# Nanobody mutants against a Bacillota excisionase family protein

The target was an excisionase family DNA binding domain-containing protein from Bacillota.

Target sequence: MQSKIEMPLEHKPILTIREASFYTGISEKKLIEITNLYACPFVLWMGNRRFIKRKAFEKFIQTSEFKGGADDEQIE

Starting nanobody and initial baseline, numbered sequentially along the chain: QVQLQESGGGLVQAGGSLRLSCAVSGILVSRSFNYWYRQAPGKQRELVAIIVSEEGTAYADSAKGRFTISRDNTKNTVYLQMDNLKPEDTAVYYCNAYNKRGDYWGQGTQVTVSS

Co-folded model of the target and the binder:
Amino acid sequence: MQSKIEMPLEHKPILTIREASFYTGISEKKLIEITNLYACPFVLWMGNRRFIKRKAFEKFIQTSEFKGGADDEQIE
Amino acid sequence: QVQLQESGGGLVQAGGSLRLSCAVSGILVSRSFNYWYRQAPGKQRELVAIIVSEEGTAYADSAKGRFTISRDNTKNTVYLQMDNLKPEDTAVYYCNAYNKRGDYWGQGTQVTVSS
């Protein structure tokens, strides 16, 4: 059976910008800007490509209630 | 409605200091990502600093060691302390609040650093 290997984003140690954006709702533009900052604690550079260290990223934003950017009317 | 109002800009001599304030209403700064951006004439707007918590701050290379972002959650106000200012810091400075509901911008405050 051919299946792509899928891991929930909450379990992936390294995220792309697009994955981190989907995971948190923070826009890709904002993430690119933050990852360009001096000594950004959660960016991982592999050559020209940037990635997000998920656990470090979660730690950086842990005190915000930021979540997915679609909507949050699911809170009851 | 959400409003952000910058203040504290002006003309200052090189080597001087300014403290910018961003008074926020309609949302809590404590529950937002808070940013300072700047835009010099003919340049693209650039991110200068972000605060998401007291320990969660980061700075542009051009600002590190000279600028400090902070906030007072009881006054719902974000600050940018700018020390050892240089002519190249001349720009319009914008505060920004970003959260689950939106991306909110102030009107900007002019900072001019004379040599």

All structures and binding effects were computed rather than measured.

## 1. G56T

Introducing G56T into the binder raised its predicted affinity. Gly56 in CDR2 had only grazed target Phe60, whereas threonine packed against it, probably because the added side chain supplied surface for the aromatic ring. The mutant improved despite losing a salt bridge between binder Arg31 and target Glu65, and became the baseline.

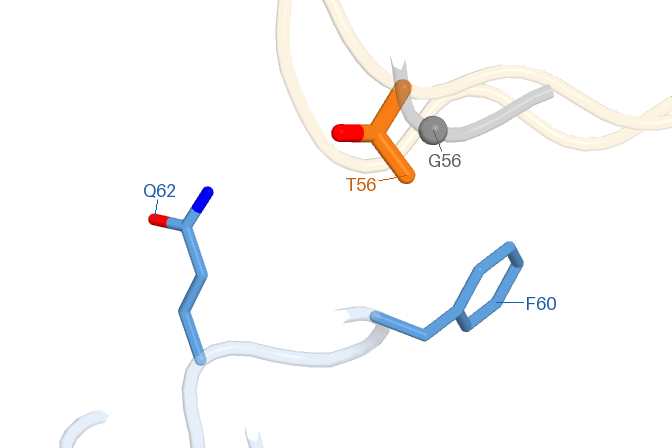
G56T near target Phe60 and Gln62, with the old side chain in gray, the new one in orange and target residues in blue. These views use one predicted model apiece and draw its polar contacts as dashes; the text counts only contacts that most of the models share.

## 2. S30E

With S30E engineered into the binder, the target was predicted to find it an essentially unchanged partner. Neither serine nor glutamate at this CDR1 position made a lasting target contact, so the added charge apparently had little to act on. Ser30 was retained.

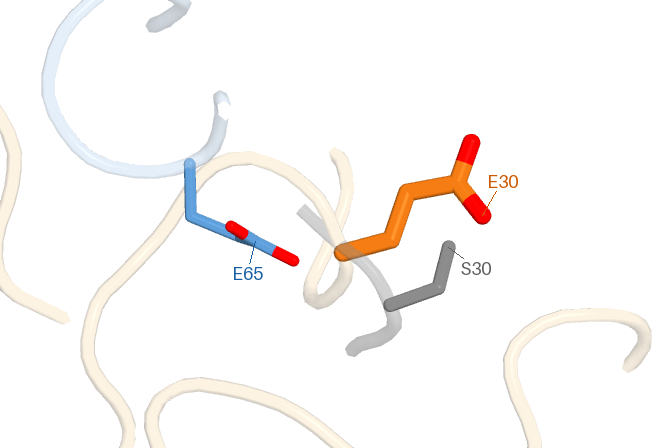
S30E near target Glu65.

## 3. Y59K

Y59K, when placed in the baseline, shifted predicted binding unfavorably. Tyr59 in CDR2 formed a backbone-to-backbone hydrogen bond with target Tyr38, and lysine preserved it. The contacts therefore did not explain the loss, although the aromatic ring may have supported the local binder structure. The mutation was discarded.

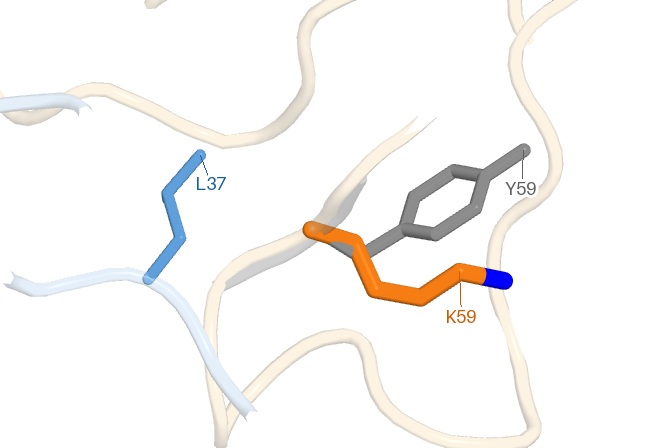
Y59K near target Leu37.

## 4. S30T and N99K

Introducing S30T and N99K lowered the predicted affinity. In CDR1, Thr30 brushed target Glu65, where serine had made no persistent contact. In CDR3, Lys99 touched target Phe66 as lightly as asparagine had. These marginal contacts offered no clear cause, and the effects of the two mutations could not be separated. Neither was kept.

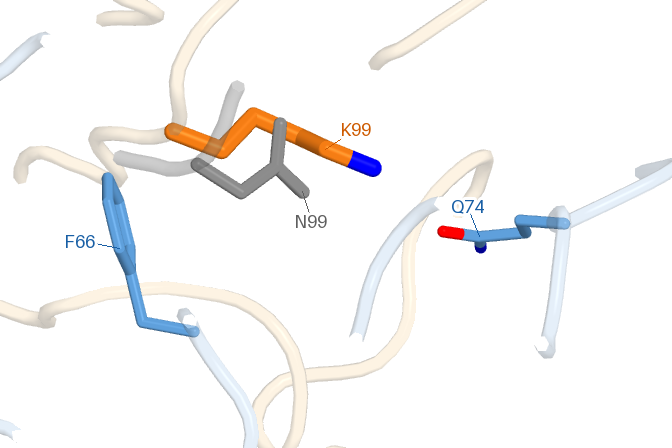
N99K near target Phe66 and Gln74.

## 5. S53E and Y59D

Engineering S53E and Y59D into CDR2 made the binder a far looser partner in the prediction. In the baseline, Ser53 had lightly touched target Gln62, and Tyr59 had paired its backbone with target Tyr38. The mutant could not be placed reliably on the target, leaving the effects of the two new carboxylates unresolved. The baseline was unchanged.

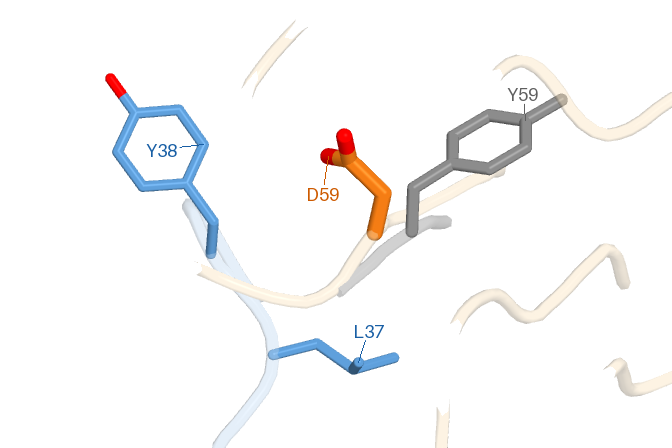
Y59D near target Leu37 and Tyr38.

## 6. L28R

Placed in the baseline, L28R left predicted binding about where it was. Leu28 in CDR1 had packed against Ile75 near the target's C-terminus, while arginine found no stable partner. This suggested that the hydrophobic contact with the tail contributed little. Leu28 was retained.

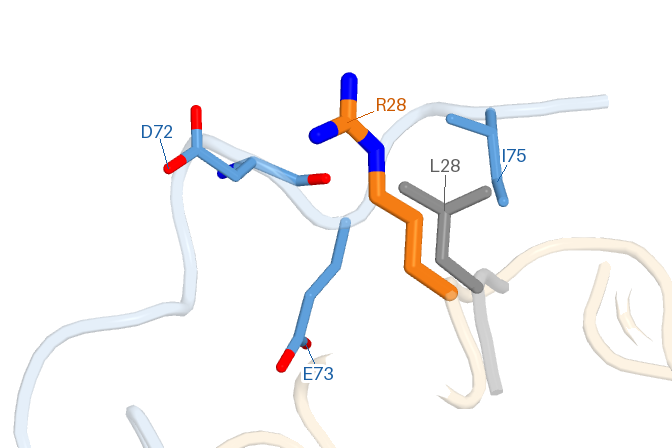
L28R near target Asp72, Glu73 and Ile75.

## 7. I50F and D103Q

Introducing I50F and D103Q sharply lowered the predicted affinity. Ile50 in CDR2 had packed against target Ile34, and Asp103 in CDR3 had formed a salt bridge with target Lys30. No dependable binding arrangement emerged for the mutant. Crowding by the larger ring, loss of the charge pair, or both could have been responsible, and the pair was discarded.

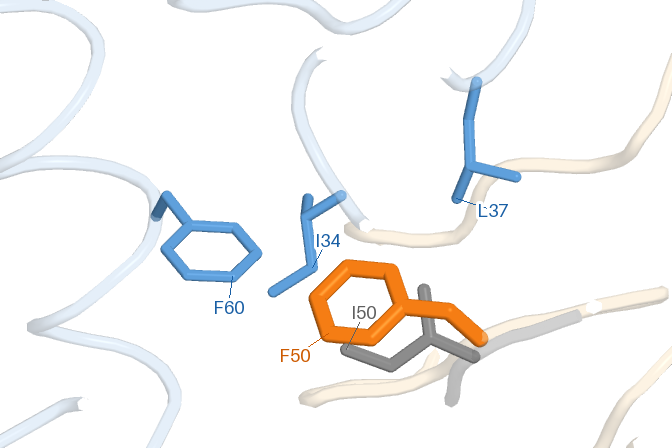
I50F near target Ile34, Leu37 and Phe60.

## 8. Y98Q

With Y98Q engineered into CDR3, the target was predicted to find the binder a tighter partner. Tyr98 had packed against target Ile26, Lys30 and Phe66 and hydrogen-bonded to the backbone of target Ser27. Glutamine kept only the packing on Lys30, so the contacts alone did not account for the gain. A slimmer, flexible polar side chain may have let the surrounding interface settle more easily. This mutant became the baseline.

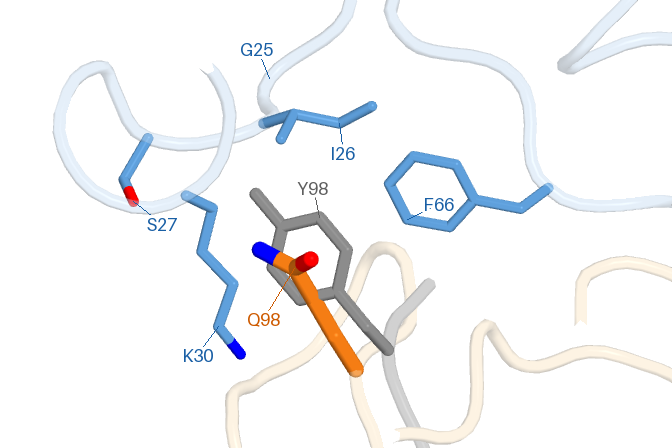
Y98Q near target Gly25, Ile26, Ser27, Lys30 and Phe66.

## 9. I50G and V52P

I50G and V52P, when placed in the baseline, shifted predicted binding very unfavorably. In CDR2, Ile50 had rested on target Ile34, and Val52 on target Phe60, Thr63 and Ser64. The mutant's position on the target was uncertain. Glycine removed a hydrophobic side chain and proline constrained the backbone, either of which might have disrupted this surface. Neither was carried forward.

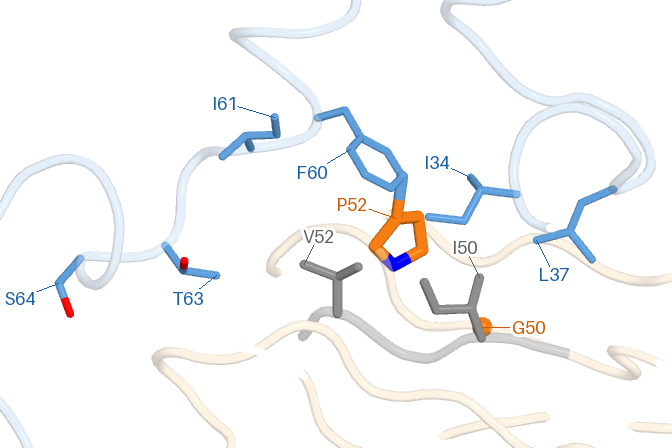
V52P and I50G near target Ile34, Leu37, Phe60, Ile61, Thr63 and Ser64.

## 10. V52F

Introducing V52F alone greatly reduced the predicted affinity. Phenylalanine still packed against target Phe60 and reached target Ile61, but lost valine's contacts with target Thr63 and Ser64. The site appeared to suit a compact, branched side chain better than a bulky ring, even though both were hydrophobic. Val52 was retained.

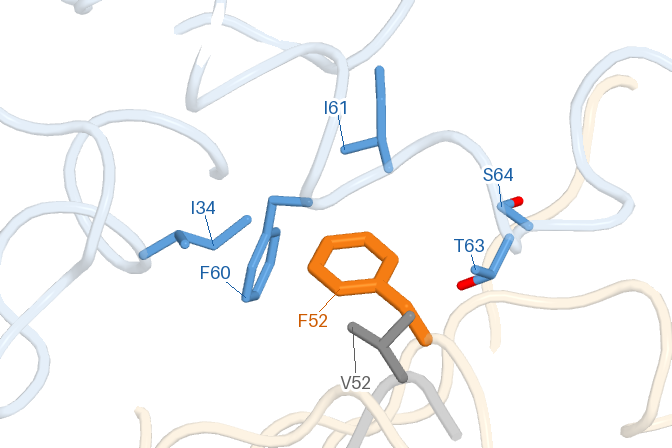
V52F near target Ile34, Phe60, Ile61, Thr63 and Ser64.

## 11. Y59D

Engineered into the binder on its own, Y59D was predicted to give the target a far looser partner. As with lysine, the backbone hydrogen bond to target Tyr38 survived. Losses with both charges suggested that the tyrosine side chain mattered in a way the contacts did not reveal. Y59D might also have been sufficient to cause the decline in mutant 5. Tyr59 was retained.

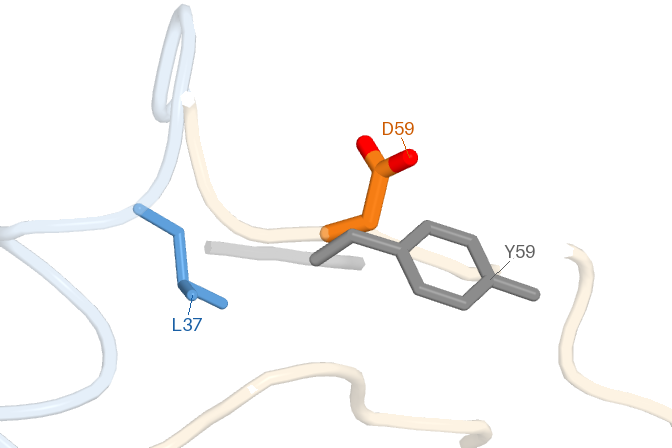
Y59D near target Leu37.

## 12. A58L and R101Q

Placed together in the baseline, A58L and R101Q shifted predicted binding favorably. Ala58 in CDR2 had contacted only target Leu37, whereas leucine also reached target Cys40, Pro41 and Phe60. In CDR3, Gln101 gave up arginine's hydrogen bond to the backbone of target Ile75 and merely skimmed target Gly69 and Ala70.

Fuller coverage of the hydrophobic patch was a plausible explanation, but neither mutation was tested alone. Both entered the baseline.

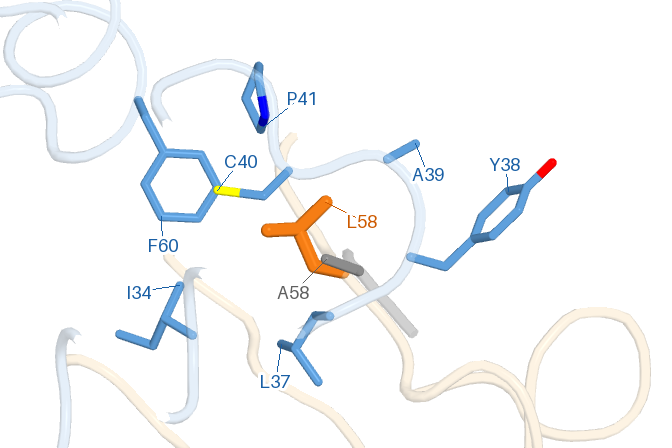
A58L near target Ile34, Leu37, Tyr38, Ala39, Cys40, Pro41 and Phe60.

## 13. K100R

Introducing K100R kept the predicted affinity about the same. Lys100 in CDR3 had packed against target Phe66, while arginine instead hydrogen-bonded to the backbone of target Thr24. The two long, basic side chains appeared to offer interactions of similar value. Lys100 was retained.

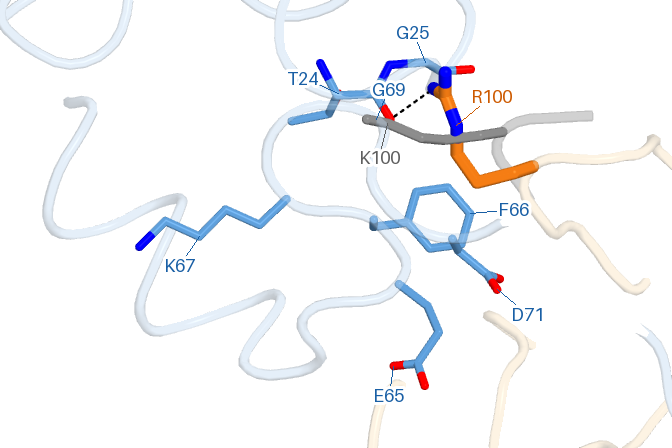
K100R near target Thr24, Gly25, Glu65, Phe66, Lys67, Gly69 and Asp71.

## 14. N96D

With N96D engineered into CDR3, the binder was predicted to remain an essentially unchanged partner. The hydrogen bond from Asn96 to target Lys30 became a salt bridge. Binder Asp103 already paired with that lysine, so a further carboxylate may have gained too little to outweigh the cost of shedding its water. Asn96 was retained.

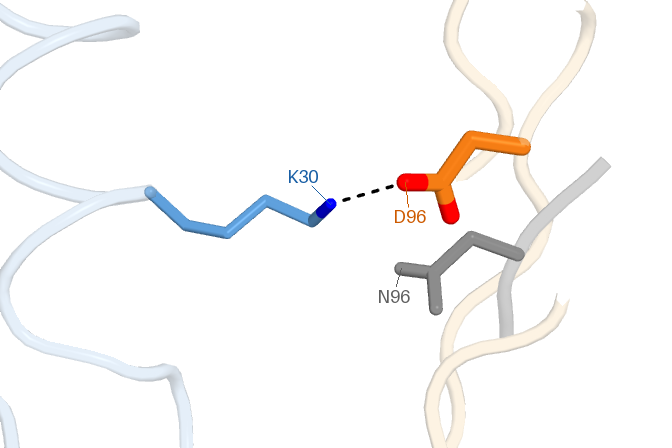
N96D near target Lys30.

## 15. V52F and K100R

V52F and K100R, when placed in the baseline, shifted predicted binding unfavorably. Phe52 added target Phe42 to valine's contact with Phe60, and Arg100 added target Lys67 to lysine's contact with Phe66. Elsewhere, binder Gln98 lost its packing on target Lys30, and binder Arg45 came close to the similarly charged target Lys29.

The single mutants pointed to V52F as the likelier cause, perhaps because its bulk displaced the binder. Neither mutation was kept.

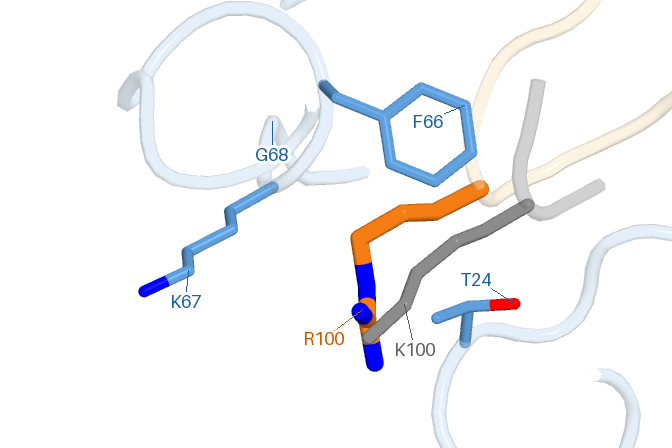
K100R near target Thr24, Phe66, Lys67 and Gly68.

## 16. Y35E

Introducing Y35E lowered the predicted affinity. Tyr35 in CDR1 had packed against both target Lys30 and Ile34. Glutamate kept the Lys30 packing and added a salt bridge, and binder Gln98 gained a hydrogen bond to the same lysine, but the contact with Ile34 disappeared. The new polar interactions apparently did not compensate for losing the ring's nonpolar surface. Tyr35 was retained.

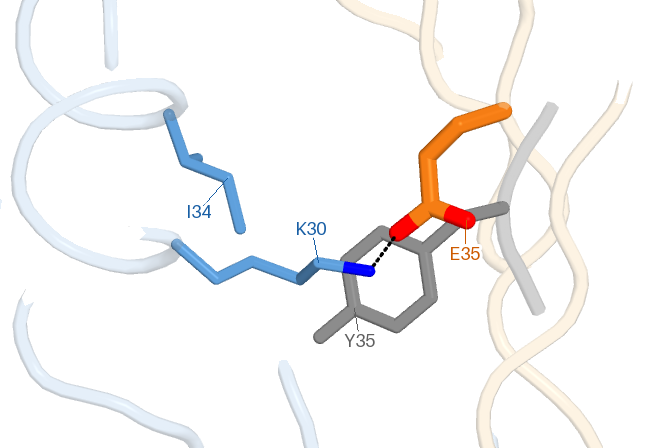
Y35E near target Lys30 and Ile34.

## 17. F33L and I50V

With F33L and I50V engineered into the binder, the target was predicted to find it much the same partner. In CDR1, Leu33 kept phenylalanine's packing on target Ile26 and Phe66 but lost Ile61. In CDR2, Val50 only brushed target Leu37 and Phe60, whereas isoleucine had packed against Ile34 and Phe60. Modest trimming thus seemed tolerable when both side chains stayed hydrophobic. The baseline was unchanged.

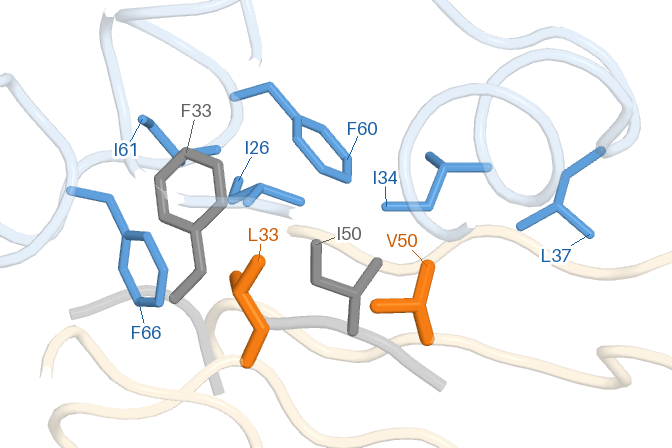
F33L and I50V near target Ile26, Ile34, Leu37, Phe60, Ile61 and Phe66.

## Final design and target preferences

The best design was mutant 12, carrying G56T, A58L, Y98Q and R101Q. Its predicted binding was far better than that of the starting nanobody, and its interface was modelled with confidence.

Final sequence: QVQLQESGGGLVQAGGSLRLSCAVSGILVSRSFNYWYRQAPGKQRELVAIIVSEETTLYADSAKGRFTISRDNTKNTVYLQMDNLKPEDTAVYYCNAQNKQGDYWGQGTQVTVSS

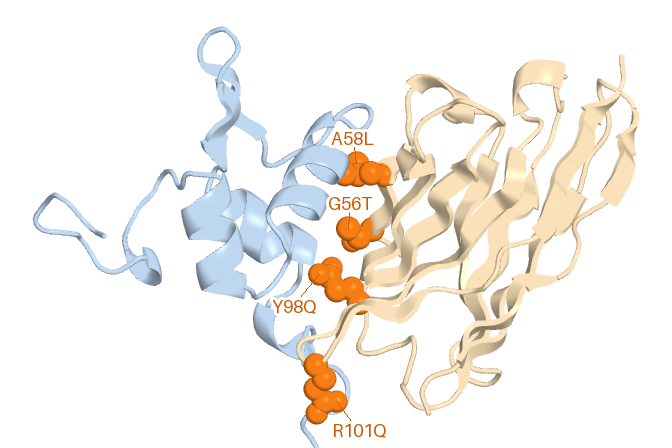
The final complex, with the target in pale blue, the binder in pale orange and side chains differing from the start as orange spheres.

The predictions favored close, size-matched packing over target Ile34, Leu37, Cys40, Pro41 and Phe60. Binder Leu47, Ile50, Val52, Thr56 and Leu58 covered this patch. Threonine was preferred to glycine at position 56, leucine at 58 was part of a favorable pair, and position 52 suited compact valine. A neighboring patch of target Ile26, Ile61 and Phe66 was met by binder Phe33, where leucine also seemed acceptable. Tyrosine was favored at binder position 59, even though it contacted target Tyr38 through its backbone.

Target Lys30 was the polar center of the modelled interface, with a hydrogen bond from binder Asn96, a salt bridge from Asp103 and packing from Tyr35 and Gln98. The predictions favored tyrosine at 35, where it also covered target Ile34, and glutamine over tyrosine at 98. Binder Tyr37 hydrogen-bonded to target Glu33, and binder Arg31 paired with target Asp71, but neither position was varied.

Extra charge around target Lys30 or at binder positions 28 and 30 brought no predicted benefit. The predictions favored avoiding a bulky ring at binder position 52, a charged residue at 59 and glutamate at 35. They also argued against drastic changes at 50 and loss of the charge at 103, although these were tested only in pairs.